Scientist: The starting design is a 64-residue minibinder against 50S ribosomal protein L17 from candidate phyla bacteria.

Target: MRHRRKGSRLNRKSNQLKALLRNLVTSLVLNDSIITTEAKVKTLIPVFDRLVLKGRKQEKREAIRDVKKVLFGEVAQRKFIEEIVPALEGRTSGFTTRTKIGFRDGDNAPIYKISILTEGVFSNQNPEVKSEKSEKIEA

Starting binder: PSEEELRRELTFLGIDVMMGLMDEDEYWDKYYEIKEKYKDLFPKPDEIYEIHMKIYEEMEKDAQ

Co-folded model of the target and the binder:
Amino acid sequence: MRHRRKGSRLNRKSNQLKALLRNLVTSLVLNDSIITTEAKVKTLIPVFDRLVLKGRKQEKREAIRDVKKVLFGEVAQRKFIEEIVPALEGRTSGFTTRTKIGFRDGDNAPIYKISILTEGVFSNQNPEVKSEKSEKIEA
Amino acid sequence: PSEEELRRELTFLGIDVMMGLMDEDEYWDKYYEIKEKYKDLFPKPDEIYEIHMKIYEEMEKDAQ
């Protein structure tokens, strides 16, 4: 009987890992940050970077098509295309940041928080607005 | 062109196949496009395969 598999060897191995990565990327998009192991962060970074570049395609139908193949659910897809990609405009790489937060019990795997570098999320108006008012009123 | 840019493009090529964003014909078209762009910097097939498989290796370190 014929037992040879056709296609790329990468496709064969990716079936299980693809679903895991899609879930991780979807969670990152929905929550702007996630906490996971170093190994998952190391693979998630280039996958997310590639997806941002796909979402920037001039041909909108192609961008949407590619994003839909990776992100689960219309909410994540819409947020990514309409909010995240525009917020990352101007960057060519380094769309995320990571901070080590500890180790996982059991196997002692390093745990990181990975966050999307969107300018609007970190810039709250609370302390900045108050400081400006104080300096200007002296007169 | 630089080796850092070449490795980034090859990593993205592997990601595109893994995530189902590229079929086999598209893979080989892009493969030879990258090879022509980088010429003498382009690594041997075994090294390219290792670059493509790096993501699987990282995930296996953490898989339980």
């Amino acid at each position: 009987m014929r037992h040879r598999r056709k296609g790329s060897r990468l496709n064969r191995k990716s079936n299980q890992l693809k679903a895991l990565l899609r879930n991780l990327v979807t969670s990152l998009v929905l929550n702007d940050s996630i906490i996971t192991t170093e190994a998952k962060v190391k693979t998630l970074i280039p996958v997310f970077d590639r997806l941002v570049l796909k979402g920037r395609k001039q041909e909108k139908r192609e961008a949407i098509r590619d994003v839909k193949k990776v992100l689960f659910g219309e909410v994540a897809q819409r947020k990514f295309i309409e909010e995240i990609v525009p917020a990352l405009e101007g960057r060519t790489s380094g769309f995320t940041t990571r901070t080590k937060i500890g180790f996982r019990d059991g196997d002692n795997a390093p745990i990181y928080k990975i966050s999307i570098l969107t300018e609007g999320v970190f810039s709250n108006q609370n302390p900045e607005v108050k400081s400006e008012k104080s300096e200007k009123i002296e007169a | 062109p630089s080796e850092e840019e070449l490795r980034r493009e090859l990593t993205f090529l592997g990601i595109d196949v893994m995530m189902g964003l590229m079929d086999e014909d598209e893979y080989w078209d892009k493969y030879y496009e990258i090879k022509e762009k980088y010429k003498d910097l382009f690594p041997k097939p075994d090294e390219i395969y290792e670059i493509h498989m790096k993501i699987y290796e990282e995930m296996e370190k953490d898989a339980q």

How does it sit?

Colleague: Every structure and outcome here is a model's prediction, not a laboratory measurement. The binder's first helix sets Phe12, Ile15 and Asp16 against the target helix carrying Arg50. Its third helix lays Tyr56 and Met59 over the target's Leu17, while its Asp62 reaches the target's Lys40 and Arg104.

Scientist: What does the replacement E58K do in the third helix?

Colleague: Predicted affinity falls. The binder's Glu58 rests against the target's Lys42 and Thr43, whereas lysine only brushes them. A positive charge probably sits poorly beside Lys42. The starting design remains the incumbent, the best so far.

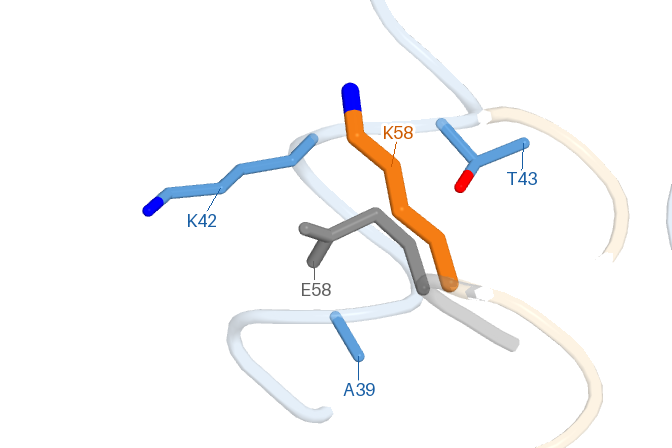
E58K near the target's Ala39, Lys42 and Thr43, with the old side chain gray, the new one orange and target residues blue. Dashes in these pictures mark polar contacts in a single prediction; the text follows the consensus of the predictions, so the two can differ.

Scientist: And M19L, in the first helix?

Colleague: The score is essentially level, so methionine stays. It touches the target's Lys18, Leu21 and Val70. Leucine keeps Val70 and makes a backbone hydrogen bond to Lys18, apparently an even trade.

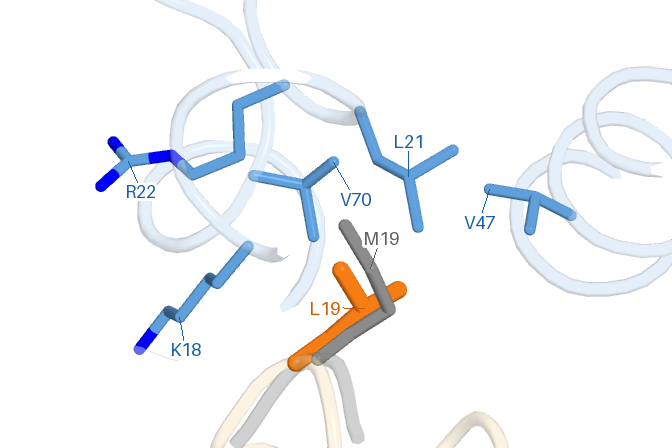
M19L beside the target's Lys18, Leu21 and Val70.

Scientist: What about R8N with F12R, on the same helix?

Colleague: The pair is computed to be very unfavorable, leaving no reliable placement. In the incumbent, Arg8 hydrogen-bonds to the backbone of the target's Thr92, and Phe12 lies against its Asp49, Arg50 and Leu53. Swapping that ring for a positive charge near Arg50 could hurt, but the two effects cannot be separated.

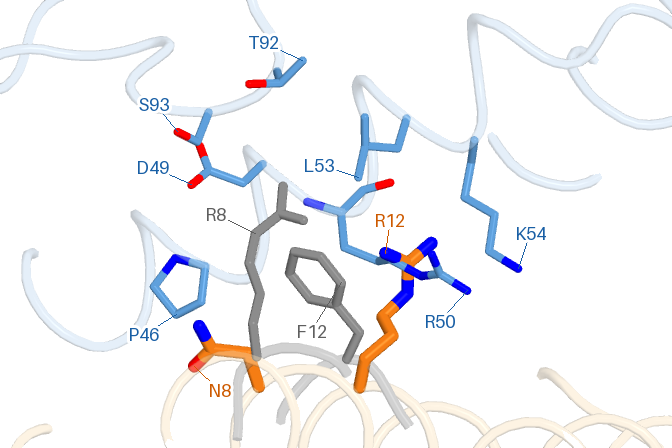
R8N and F12R laid onto the earlier pose, near the target's Arg50, Leu53 and Thr92.

Scientist: How does D16E fare?

Colleague: Predicted affinity falls steeply. The binder's Asp16 forms salt bridges with the target's Arg50 and Lys54, and with glutamate the model cannot settle on a pose. The charge is unchanged, which suggests that this site needs the shorter reach.

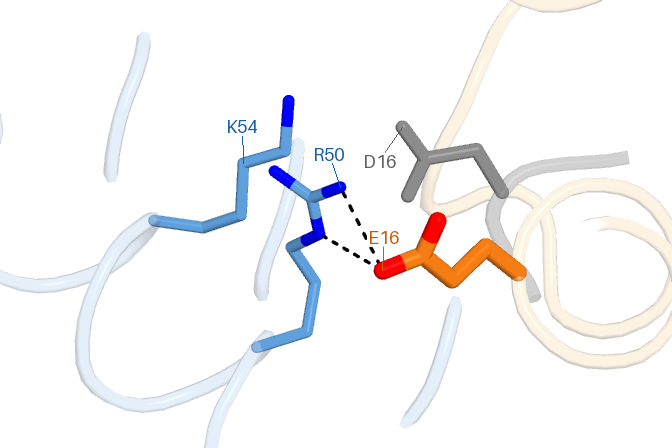
D16E with the target's Arg50 and Lys54.

Scientist: What happens with F12Y?

Colleague: Predicted affinity hardly moves, and phenylalanine is retained. Tyrosine still covers the target's Arg50 and Leu53, though the Asp49 contact goes, as does the binder's Arg8 bond to Thr92. The shared ring seems to be what counts.

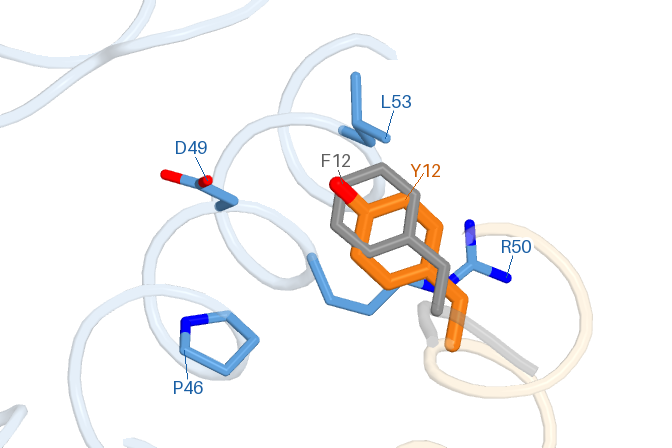
F12Y near the target's Asp49, Arg50 and Leu53.

Scientist: And M18Y in the first helix, together with H52Q in the third?

Colleague: That step is superior by the score and becomes the incumbent. The binder's Met18 touches the target's Leu21; tyrosine instead meets Leu10 and Lys18 and hydrogen-bonds to the backbone at Ser14 and Lys18. Gln52 grazes the target's Leu10, where histidine has no lasting partner. The binder's Ile55 and Tyr56 also gain contacts with the target's Thr43. Tyrosine offers both a broad face and a hydroxyl, but neither replacement can take the credit alone.

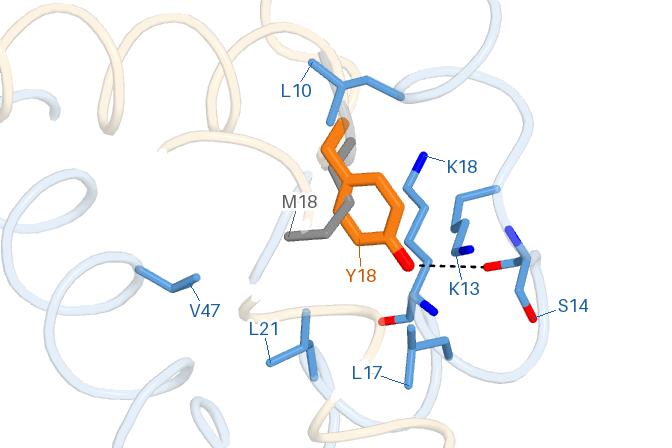
M18Y among the target's Leu10, Ser14, Lys18 and Leu21.

Scientist: What does E58K do on this background?

Colleague: It is computed to be unfavorable here too. Glu58 now only skims the target's Ala39 and Lys42, but lysine brings a like charge close to Lys42. Repulsion would fit both results, and glutamate stays.

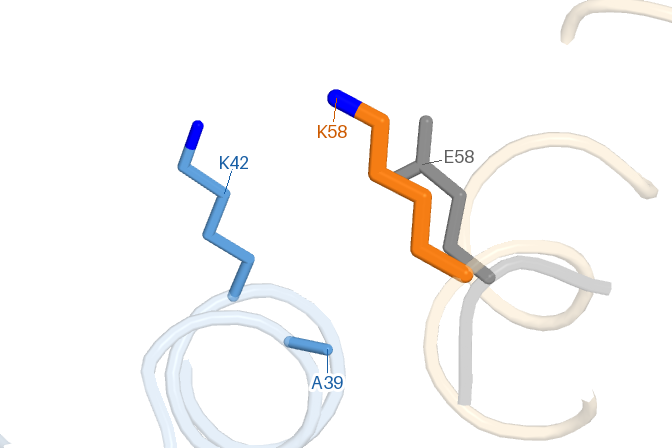
E58K beside the target's Ala39 and Lys42.

Scientist: How about M19Y with E57D?

Colleague: They are far inferior by the score, with no dependable pose. The incumbent's Met19 nestles among the target's Lys18, Arg22 and Val70, while its Glu57 just reaches the target's Lys13. A ring might crowd a space that accepts leucine, although the shorter acid could also be responsible.

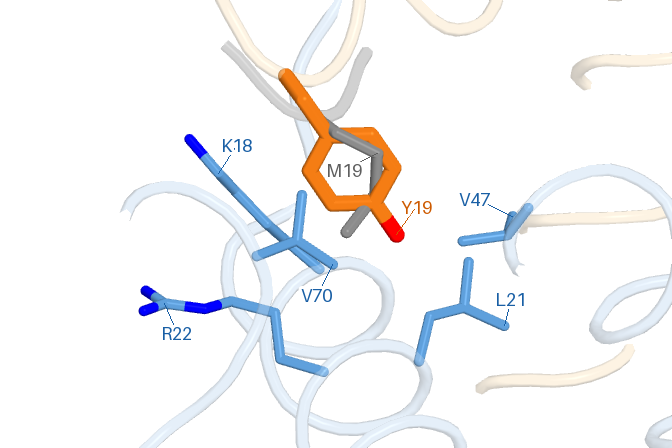
M19Y near the target's Lys18, Arg22 and Val70.

Scientist: And I48D with M53I, both in the third helix?

Colleague: Predicted affinity falls sharply, and the docking becomes uncertain. The binder's Met53 leans on the target's Leu10, while Ile48 has no regular target partner. Branched isoleucine may fit less well than flexible methionine, or aspartate may unsettle the helix. This step cannot distinguish them.

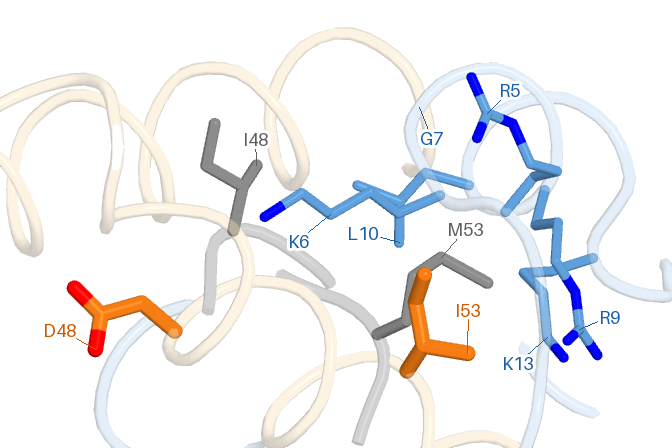
I48D and M53I near the target's Arg9, Leu10 and Lys13.

Scientist: What comes of E24N with Y27D, in the second helix?

Colleague: This combination is computed to be strongly unfavorable, without a trustworthy pose. The binder's Glu24 and Tyr27 make only glancing contact with the target's Gly7 and Lys6, respectively, which does not explain so large a loss. Asparagine and aspartate are poor helix formers, so the fold may suffer.

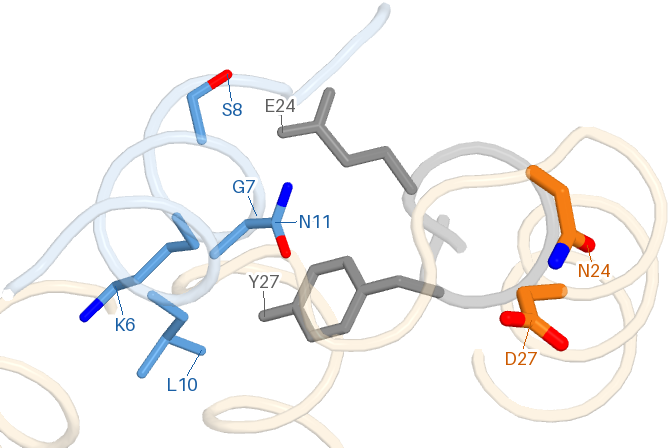
E24N and Y27D laid onto the earlier pose, near the target's Lys6 and Gly7.

Scientist: What about D62E, near the binder's C-terminus?

Colleague: Predicted affinity rises, and the replacement joins the incumbent. Like aspartate, glutamate hydrogen-bonds to the target's Thr37, touches Ala39 and pairs with Lys40, though it gives up the Arg104 salt bridge. The binder's Ile55 gains contact with the target's Pro46, and Glu58 settles against Ala39 and Lys42. A few other contacts lapse, but the longer side chain may let the helix seat better.

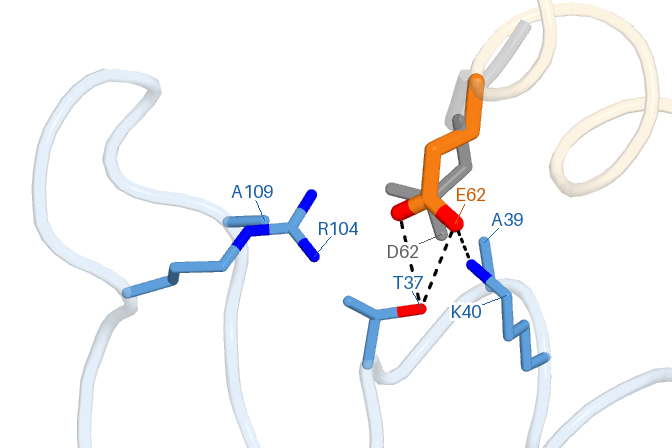
D62E with the target's Thr37, Ala39, Lys40 and Arg104.

Scientist: And E62M at that position?

Colleague: By the score it is much inferior. Methionine lies against the target's Leu20, Ala39, Lys40 and Thr43, but loses glutamate's hydrogen bond and salt bridge. The binder's Tyr18 and Ile55 each lose a hydrogen bond too. Nonpolar contact apparently cannot stand in for the acid, so Glu62 stays.

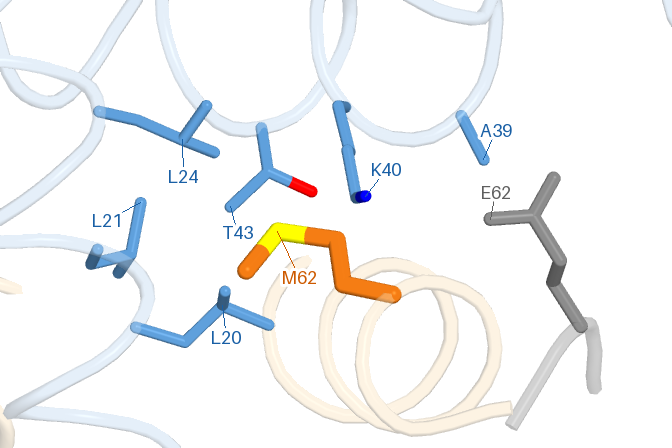
E62M near the target's Leu20, Ala39, Lys40 and Thr43, with the old binder laid onto the new pose.

Scientist: How does Y56L do, in the third helix?

Colleague: It brings a large fall in predicted affinity. The incumbent's Tyr56 spans the target's Leu17, Leu21 and Thr43, while leucine reaches only Leu17. The binder's Ile55 and Glu58 lose contacts as well, suggesting that the ring helps seat this whole stretch.

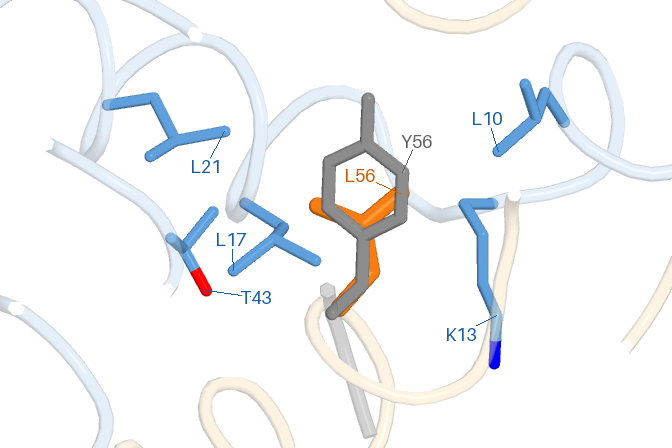
Y56L beside the target's Leu17, Leu21 and Thr43.

Scientist: And L21M, in the loop after the binder's first helix?

Colleague: That is computed to be favorable and is carried forward. Both side chains meet the target's Lys54, Asp66, Lys69 and Val70, so their partners do not explain the gain. Methionine may mold better to that surface, and the binder's Glu24 now rests on the target's Gly7.

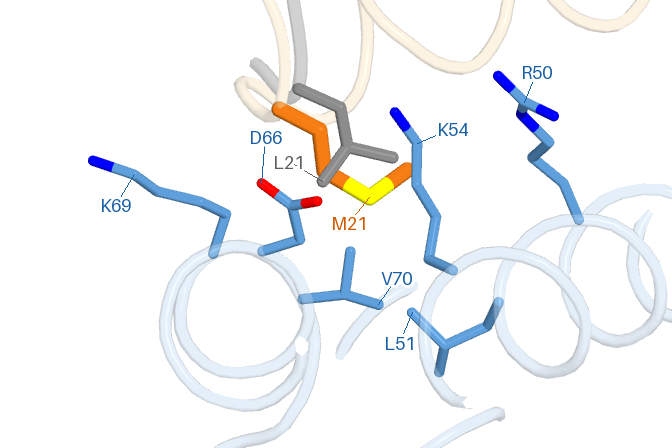
L21M among the target's Lys54, Asp66, Lys69 and Val70.

Scientist: What does F12T do?

Colleague: Predicted affinity falls a long way, and no convincing pose emerges. Threonine is probably too small to cover the target's Arg50 and Leu53 as the binder's Phe12 does. With tyrosine tolerated, this points to a need for a ring.

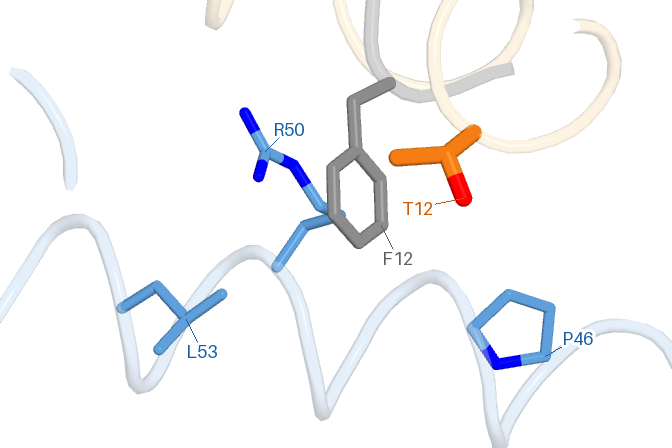
F12T near the target's Pro46, Arg50 and Leu53.

Scientist: And E62K?

Colleague: It is inferior to the incumbent by the score. Lysine holds none of glutamate's contacts with the target's Thr37, Ala39 and Lys40, and finds no stable alternative. Losing the acid plausibly hurts again, though the contacts do not show why methionine costs more.

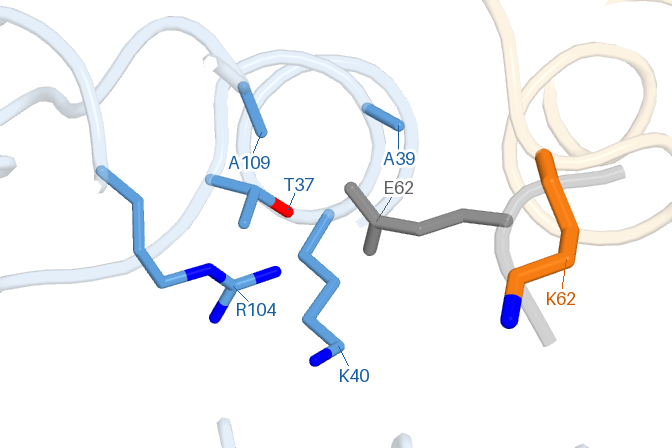
E62K near the target's Thr37, Ala39 and Lys40.

Scientist: Which design is best overall?

Colleague: The one carrying M18Y, L21M, H52Q and D62E. It is far superior to the start by the score, and its interface is predicted with confidence.

Final binder: PSEEELRRELTFLGIDVYMGMMDEDEYWDKYYEIKEKYKDLFPKPDEIYEIQMKIYEEMEKEAQ

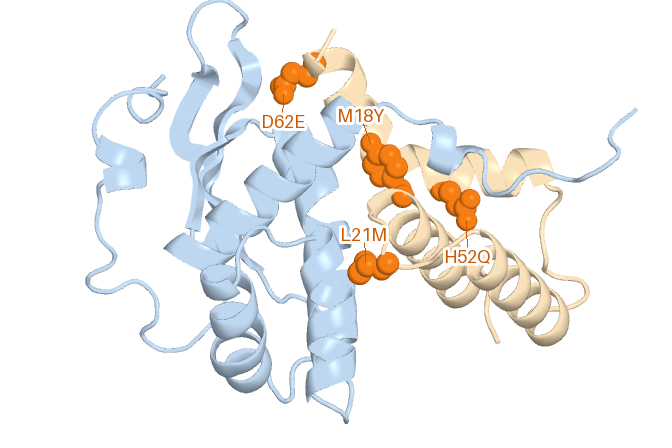
The final complex, with the target pale blue, the binder pale orange and side chains that differ from the start as orange spheres.

Scientist: So what does this target want from a binder?

Colleague: The predictions favor rings and well-placed acids. Binder position 12 suits phenylalanine or tyrosine over the target's Arg50 and Leu53, and position 56 suits tyrosine across the target's Leu17, Leu21 and Thr43. Tyr18 with Gln52 is favored as a pair. Methionine is preferred at 21, and methionine or leucine serves at 19, while the binder's Ile15 and Met59 supply nonpolar contact that no step tests.

Acid length depends on the site: aspartate at 16 for the target's Arg50 and Lys54, but glutamate at 62 for its Thr37 and Lys40. Glutamate also suits 58, beside the target's Lys42. The predictions argue against lysine at 58 or 62, methionine at 62, lengthening Asp16, and trading the rings at 12 and 56 for smaller side chains.